Substitutions in a minibinder against a ribonuclease P protein

The target is the ribonuclease P protein component from an Armatimonadota bacterium.

Target sequence: MLPRQERLTRPGAFRAIVGRGRAYRGRYLTLHLLPRGCGPSRVGVSAGKKVGGAVQRNRAKRLLREAFRALRVRLRGPYDLVLVARPDTAAAGLAPVRAEMAALLARAHALNGELRERA

Starting binder sequence: MKEYEKEFLDYIEEVEKENPGFTEKYKKEVEELKDDYVFSFEDGFELNYEEDVKDIKEAVEELVELLKQ

Predicted starting complex, target first:
Amino acid sequence: MLPRQERLTRPGAFRAIVGRGRAYRGRYLTLHLLPRGCGPSRVGVSAGKKVGGAVQRNRAKRLLREAFRALRVRLRGPYDLVLVARPDTAAAGLAPVRAEMAALLARAHALNGELRERA
Amino acid sequence: MKEYEKEFLDYIEEVEKENPGFTEKYKKEVEELKDDYVFSFEDGFELNYEEDVKDIKEAVEELVELLKQ
Repeated sequence: MLPRQERLTRPGAFRAIVGRGRAYRGRYLTLHLLPRGCGPSRVGVSAGKKVGGAVQRNRAKRLLREAFRALRVRLRGPYDLVLVARPDTAAAGLAPVRAEMAALLARAHALNGELRERA
Repeated sequence: MKEYEKEFLDYIEEVEKENPGFTEKYKKEVEELKDDYVFSFEDGFELNYEEDVKDIKEAVEELVELLKQ
């Protein structure tokens, strides 16, 4: 393992987003968002051990990915995003998680204007 | 993406060989984890791909432990 290069690739980007990005905290997830200079938006999902065992963590991550997939077409960007599950994520189901994710993205001014309900 | 789907199914085949009955008992969970594996290679999901693969393998291992009970 090459320590310096491996620390600066994907873990460095993750740490930069969490450390330097803005955090928006909800009941089912925390959104970390950092503007990106070029290229497409990127997303990572994370679920810590307080969410539960490995099956539960994967369920929580799956819900976050599914919710983000539904919202990605409306994302301004480009951003780097990290979506962190909370203990209640898996039990909530897709619709509440998607609704909260949309609300957090709106608070970050990260969604196209159509989502603001102006005719 | 057939390539990543085959990688996952090959892994599950090895798990089944070591744990007969695994794929029949956990058919739904295996299908869900397969989709998670393939999805982790979709555009824009590269930030923690290695962690996603590790978490998926840990979930399979957890299900193997439940099968042995």

All structures and outcomes here are computed rather than measured, so real binding may differ.

After Glu58→Trp, how well does the binder bind? Probably far less well than the starting design, which remains the baseline, the best design so far. Glu58, in the binder's third helix, forms a salt bridge with target Arg57. With tryptophan there, the binder cannot be placed reliably on the target. Trading a complementary charge for a bulky ring is a plausible cause.

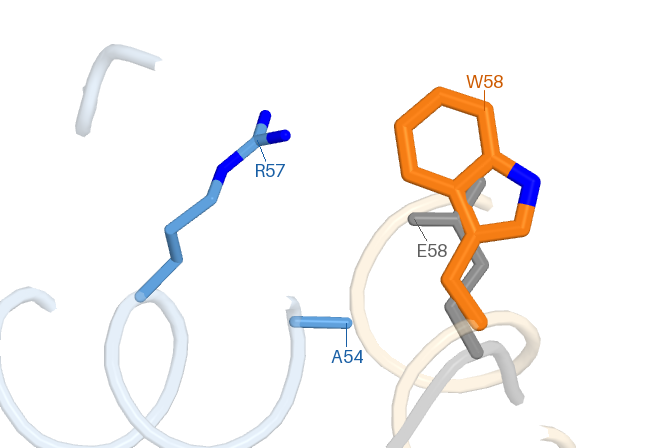
Binder Glu58→Trp beside target Ala54 and Arg57, with the old side chain gray, the new one orange and target residues blue. Throughout, dashed lines are the polar contacts of just the one model drawn; the text counts only contacts that most of the models share.

With Asn48→Pro in the binder, is binding tightened or loosened? Greatly loosened, by the look of the prediction. Asn48, in the loop between the second and third helices, rests against target Phe14 and Gly44 and hydrogen bonds to the backbone of target Val45. Proline makes no lasting contact, the binder shifts, and its Leu47 leaves target Gly44. Proline cannot donate a hydrogen bond and restricts the backbone, and either could unsettle this loop.

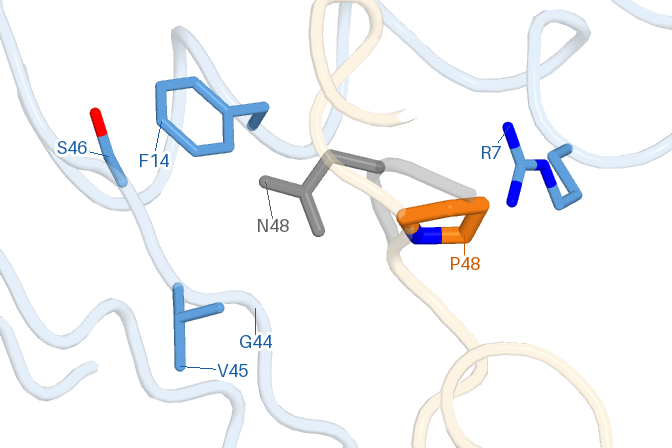
Binder Asn48→Pro with target Phe14, Gly44 and Val45.

Would the Asp55→Ser variant bind better or worse than the baseline? Worse, according to the prediction. In the binder's third helix, Asp55 forms a salt bridge with target Lys61, while its backbone hydrogen bonds to target Asn58. Serine keeps the backbone bond but loses the salt bridge, which suggests that the negative charge is useful here.

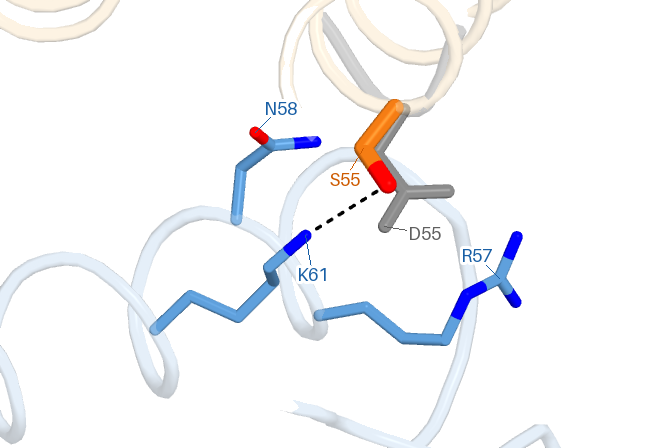
Binder Asp55→Ser with target Arg57, Asn58 and Lys61.

Briefly, what does the binder substitution Asp52→Glu do to binding? It is predicted to impair it. Asp52, in the third helix, forms salt bridges with target Lys61 and Arg65, and glutamate does the same, so the contacts do not explain the decline. The longer, more flexible side chain may simply fit less comfortably.

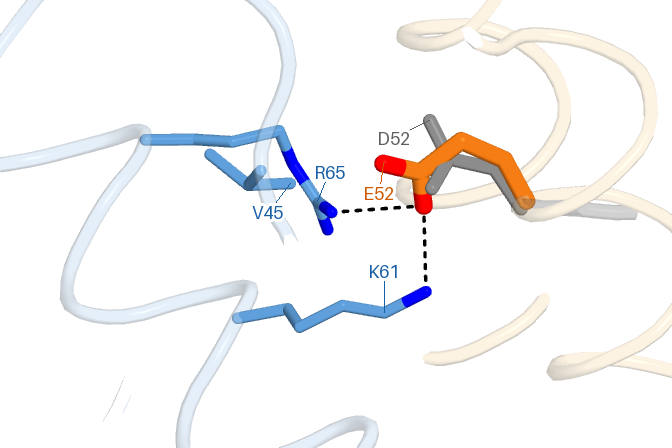
Binder Asp52→Glu with target Val45, Lys61 and Arg65.

How well does the binder bind after Leu47→Asn? It is expected to bind less well than before. From the loop, Leu47 lies against target Ile17, Arg42, Val43 and Gly44, whereas asparagine only grazes target Leu8, Thr9 and Arg10. Binder Asp36 also loses its salt bridge with target Arg65, and binder Gly44 its backbone hydrogen bond with target Val43. A hydrophobic side chain here seems to hold the loop against the target's strand.

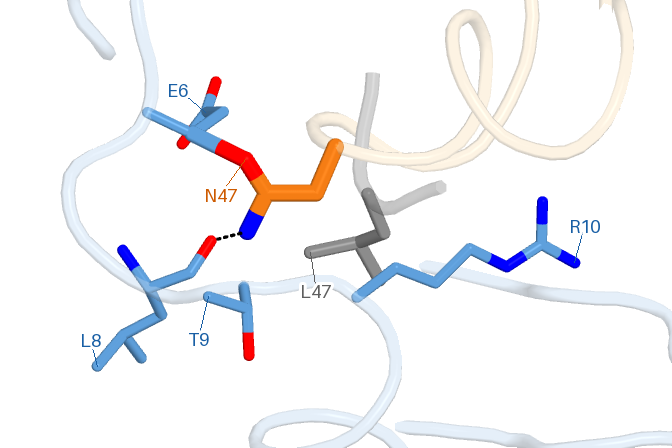
Binder Leu47→Asn, superimposed in the variant's pose, with target Leu8, Thr9 and Arg10.

Does Leu33→Val tighten or loosen the binder's hold? It loosens it greatly, as modelled. Leu33, in the second helix, sits against target Asn58, and with valine no dependable arrangement of the complex emerges. Valine is shorter and branches next to the backbone, so it may both reach less far and suit the helix less well.

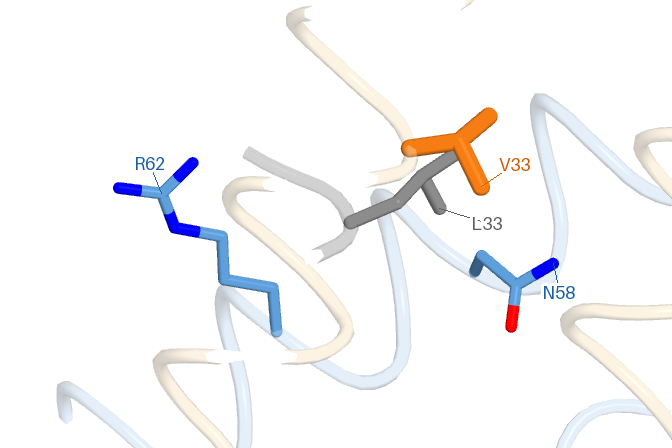
Binder Leu33→Val with target Asn58 and Arg62.

Would the Leu33→Ile variant bind better or worse than the baseline? Far worse, the prediction indicates. Isoleucine matches leucine in size and hydrophobicity, yet replacing the binder's contact with target Asn58 again leaves its placement uncertain. This points to side-chain shape or helix preference, since bulk alone is not enough.

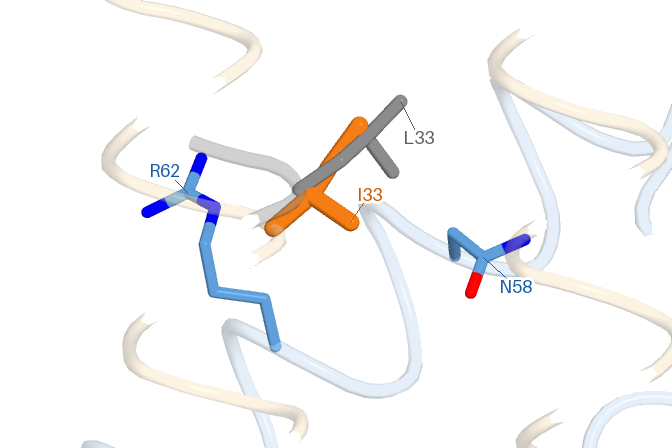
Binder Leu33→Ile with target Asn58 and Arg62.

In short, how does Leu33→Gln in the binder affect binding? It sharply impairs predicted binding. Glutamine suits helices and has no branch beside the backbone, but it puts a polar tip where leucine meets target Asn58, and the binder finds no convincing position. Taken together, the valine, isoleucine and glutamine variants suggest a need for leucine's particular combination of shape and hydrophobicity.

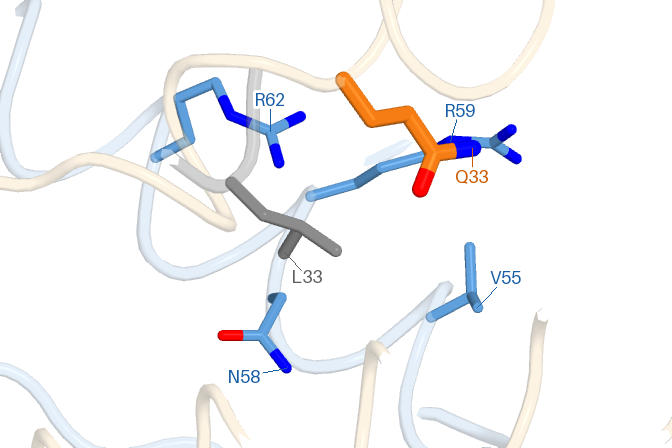
Binder Leu33→Gln, superimposed in the baseline's pose, with target Val55, Asn58, Arg59 and Arg62.

After Glu62→Met, how well does the binder bind? Probably much less well, going by the model. Glu62, in the third helix, nestles against target Gly53, Ala54 and Val55 and hydrogen bonds to the backbone of Ala54 and Val55. The methionine variant yields no trustworthy complex. A carboxylate suits the exposed backbone NH groups at the start of a target helix, and methionine is likely a poor stand-in.

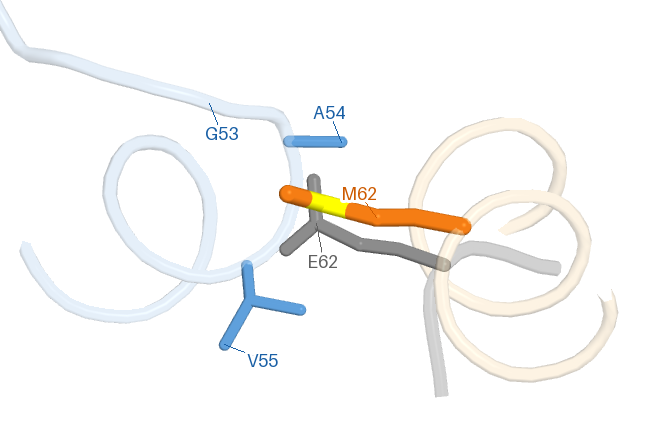
Binder Glu62→Met with target Gly53, Ala54 and Val55.

With Asp36→Trp in the binder, is binding tightened or loosened? Much loosened, to judge from the prediction. Asp36 reaches from the second helix to form salt bridges with target Arg62 and Arg65. With tryptophan, it is unclear where the binder sits. The large, neutral ring cannot balance those charges and may also crowd the site.

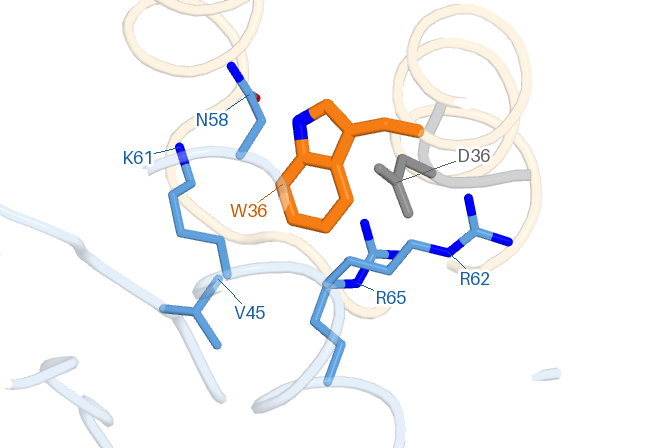
Binder Asp36→Trp with target Lys61, Arg62 and Arg65.

Would the Glu46→Asp variant bind better or worse than the baseline? Better, as computed, and it becomes the new baseline. In the binder's loop, the backbone of Glu46 hydrogen bonds to target Arg10, while aspartate only brushes target Val43. The contacts do not account for the gain, though a shorter side chain may favor a helpful loop shape.

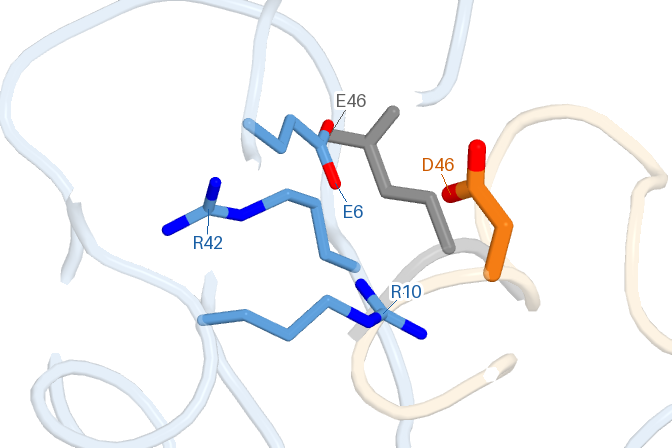
Binder Glu46→Asp with target Glu6, Arg10 and Arg42.

Briefly, what does Phe39→Ala in the binder do to binding? It is predicted to improve it, and the substitution is carried forward alongside Asp46. Phe39, in the second helix, leans on target Arg65 and Arg69. Alanine hardly reaches them, and binder Phe45 loses contact with target Arg72. No added contact explains the result; perhaps removing the ring relieves crowding around the arginines.

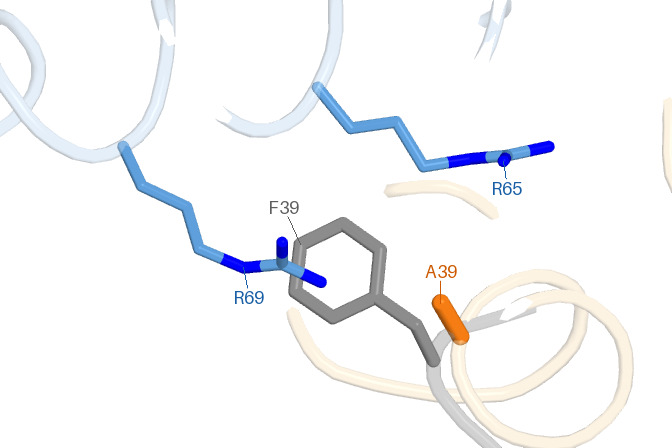
Binder Phe39→Ala with target Arg65 and Arg69.

After Asp46→Asn, how well does the binder bind? About as well as before, the model suggests, so the baseline keeps Asp46. Like aspartate, asparagine skims target Val43 from the loop, and it also lightly meets target Thr9. Binder Glu42 gains a salt bridge with target Arg69, while binder Asp36 loses its bridge with target Arg65 and binder Asp43 its backbone hydrogen bond to target Arg72. Length appears to matter more than charge at position 46.

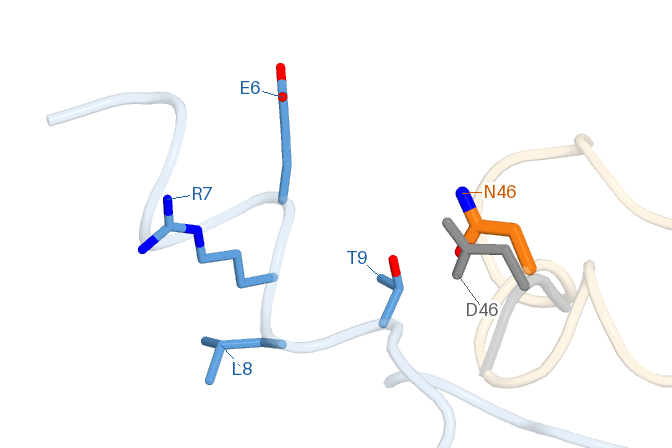
Binder Asp46→Asn with target Glu6, Arg7, Leu8 and Thr9.

Does Tyr49→Asn tighten or loosen the binder's hold? It tightens it, by the look of the model, and joins Asp46 and Ala39 in the baseline. At the start of the third helix, Tyr49 rests against target Arg7. Asparagine instead hydrogen bonds to that residue's backbone and contacts target Leu8.

Elsewhere, binder Glu42 gains a salt bridge with target Arg69, and binder Phe45 and Val53 meet target Arg72 and Pro3, respectively. Binder Asp43 loses its backbone bond to target Arg72, and binder Leu47 its contact with target Gly44. A small polar side chain may seat the binder better near the target's N terminus, though the new hydrogen bond need not be the whole reason.

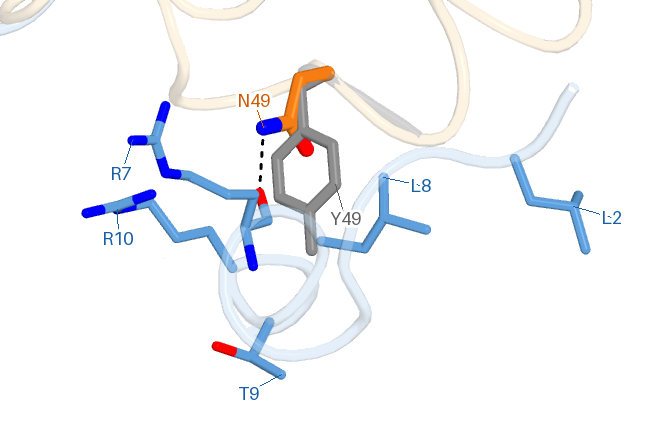
Binder Tyr49→Asn with target Leu2, Arg7 and Leu8.

Would the Gly44→Pro variant bind better or worse than the baseline? It is expected to bind far worse. Gly44, in the binder's loop, hydrogen bonds backbone to backbone with target Val43. Proline lies against target Arg7 instead, and the binder moves. Binder Asp43 and Asp46 gain salt bridges with target Arg69 and Arg65, but binder Tyr4, Asp36 and Phe41 lose their respective interactions with target Arg7, Arg65 and Pro3. With a rigid ring and no backbone NH, proline probably cannot pair with the target's strand as glycine does.

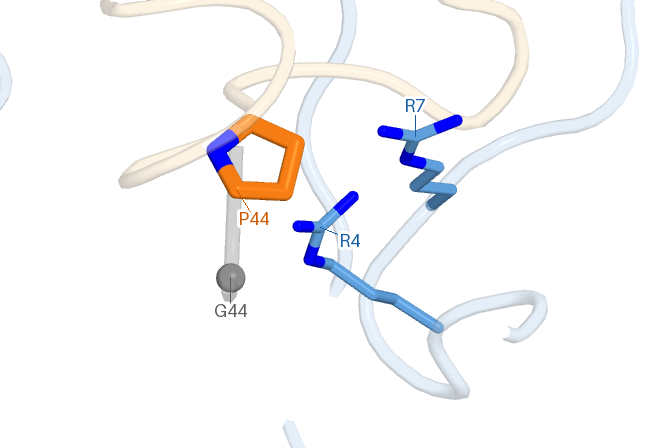
Binder Gly44→Pro, superimposed in the variant's pose, with target Arg4 and Arg7.

In short, how does Ile56→Phe in the binder affect binding? It severely impairs it in the prediction. Ile56, in the third helix, has only a glancing contact with target Asn58, yet the phenylalanine variant cannot be positioned with any certainty. So faint a contact explains little; the larger ring may disturb the binder's own packing.

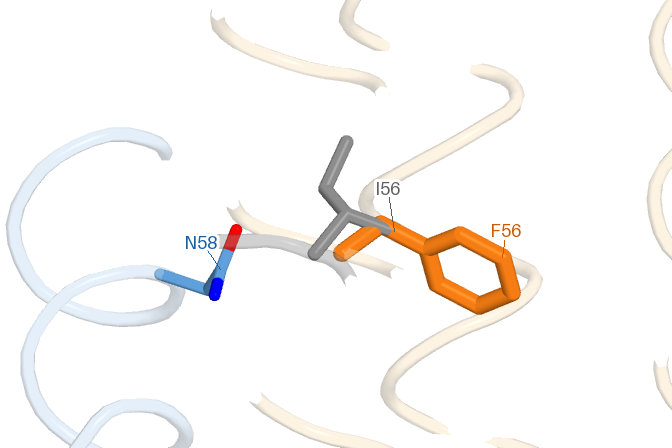
Binder Ile56→Phe with target Asn58.

After Ser40→Tyr, how well does the binder bind? Less well than before, as modelled, so serine stays. Ser40, in the second helix, scarcely meets target Arg65. Tyrosine presses against target Val45 and Arg65 and hydrogen bonds to the arginine, and the salt bridge with target Arg69 passes from binder Glu42 to Asp43. However, binder Asn48 and Asn49 lose their hydrogen bonds to the backbone of target Val45 and Arg7. The ring seems to displace interactions worth more than those it adds.

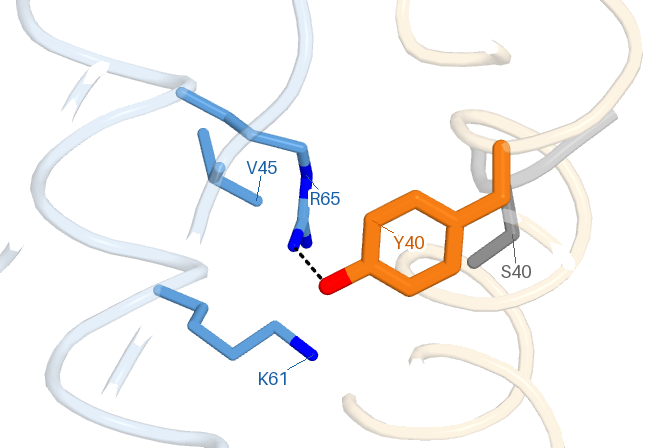
Binder Ser40→Tyr with target Val45, Lys61 and Arg65.

The best design overall carries Phe39→Ala + Glu46→Asp + Tyr49→Asn. It is predicted to bind far better than the starting design, and its interface is modelled with confidence.

Final binder sequence: MKEYEKEFLDYIEEVEKENPGFTEKYKKEVEELKDDYVASFEDGFDLNNEEDVKDIKEAVEELVELLKQ

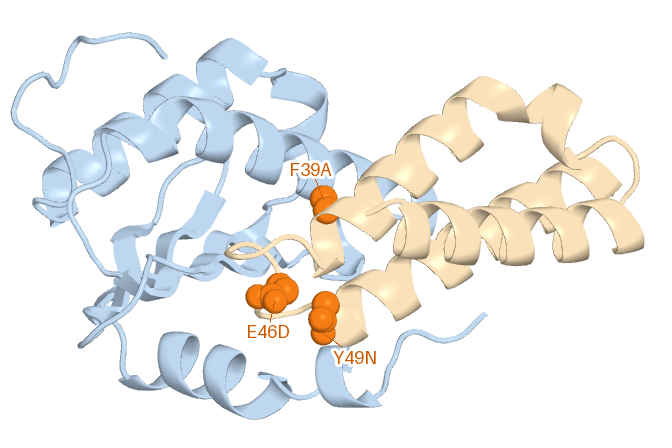
The whole final complex, with the target pale blue, the binder pale orange and the side chains from Phe39→Ala + Glu46→Asp + Tyr49→Asn as orange spheres.

Against this target, the predictions favor acidic side chains facing its basic helix. Binder Asp36 pairs with target Arg62 and Arg65, Asp52 with target Lys61 and Arg65, Asp55 with target Arg57 and Lys61, and Glu58 with target Arg57, while binder Glu62 caps the start of that helix. Leucine is preferred at binder positions 33 and 47. Binder Glu32, Glu42 and Phe45 also line the interface, though no variant tests them.

The predictions also favor compact residues that hydrogen bond to the target's backbone, namely binder Gly44, Asn48 and Asn49, along with small side chains at 39 and 40 and a short polar one at 46. They disfavor proline at binder positions 44 and 48, aromatic rings at 36, 39, 40, 49, 56 and 58, and removing the charge at 55 or 62. Even the conservative Leu33→Ile and Asp52→Glu weaken predicted binding, so exact shape appears to count alongside charge and hydrophobicity.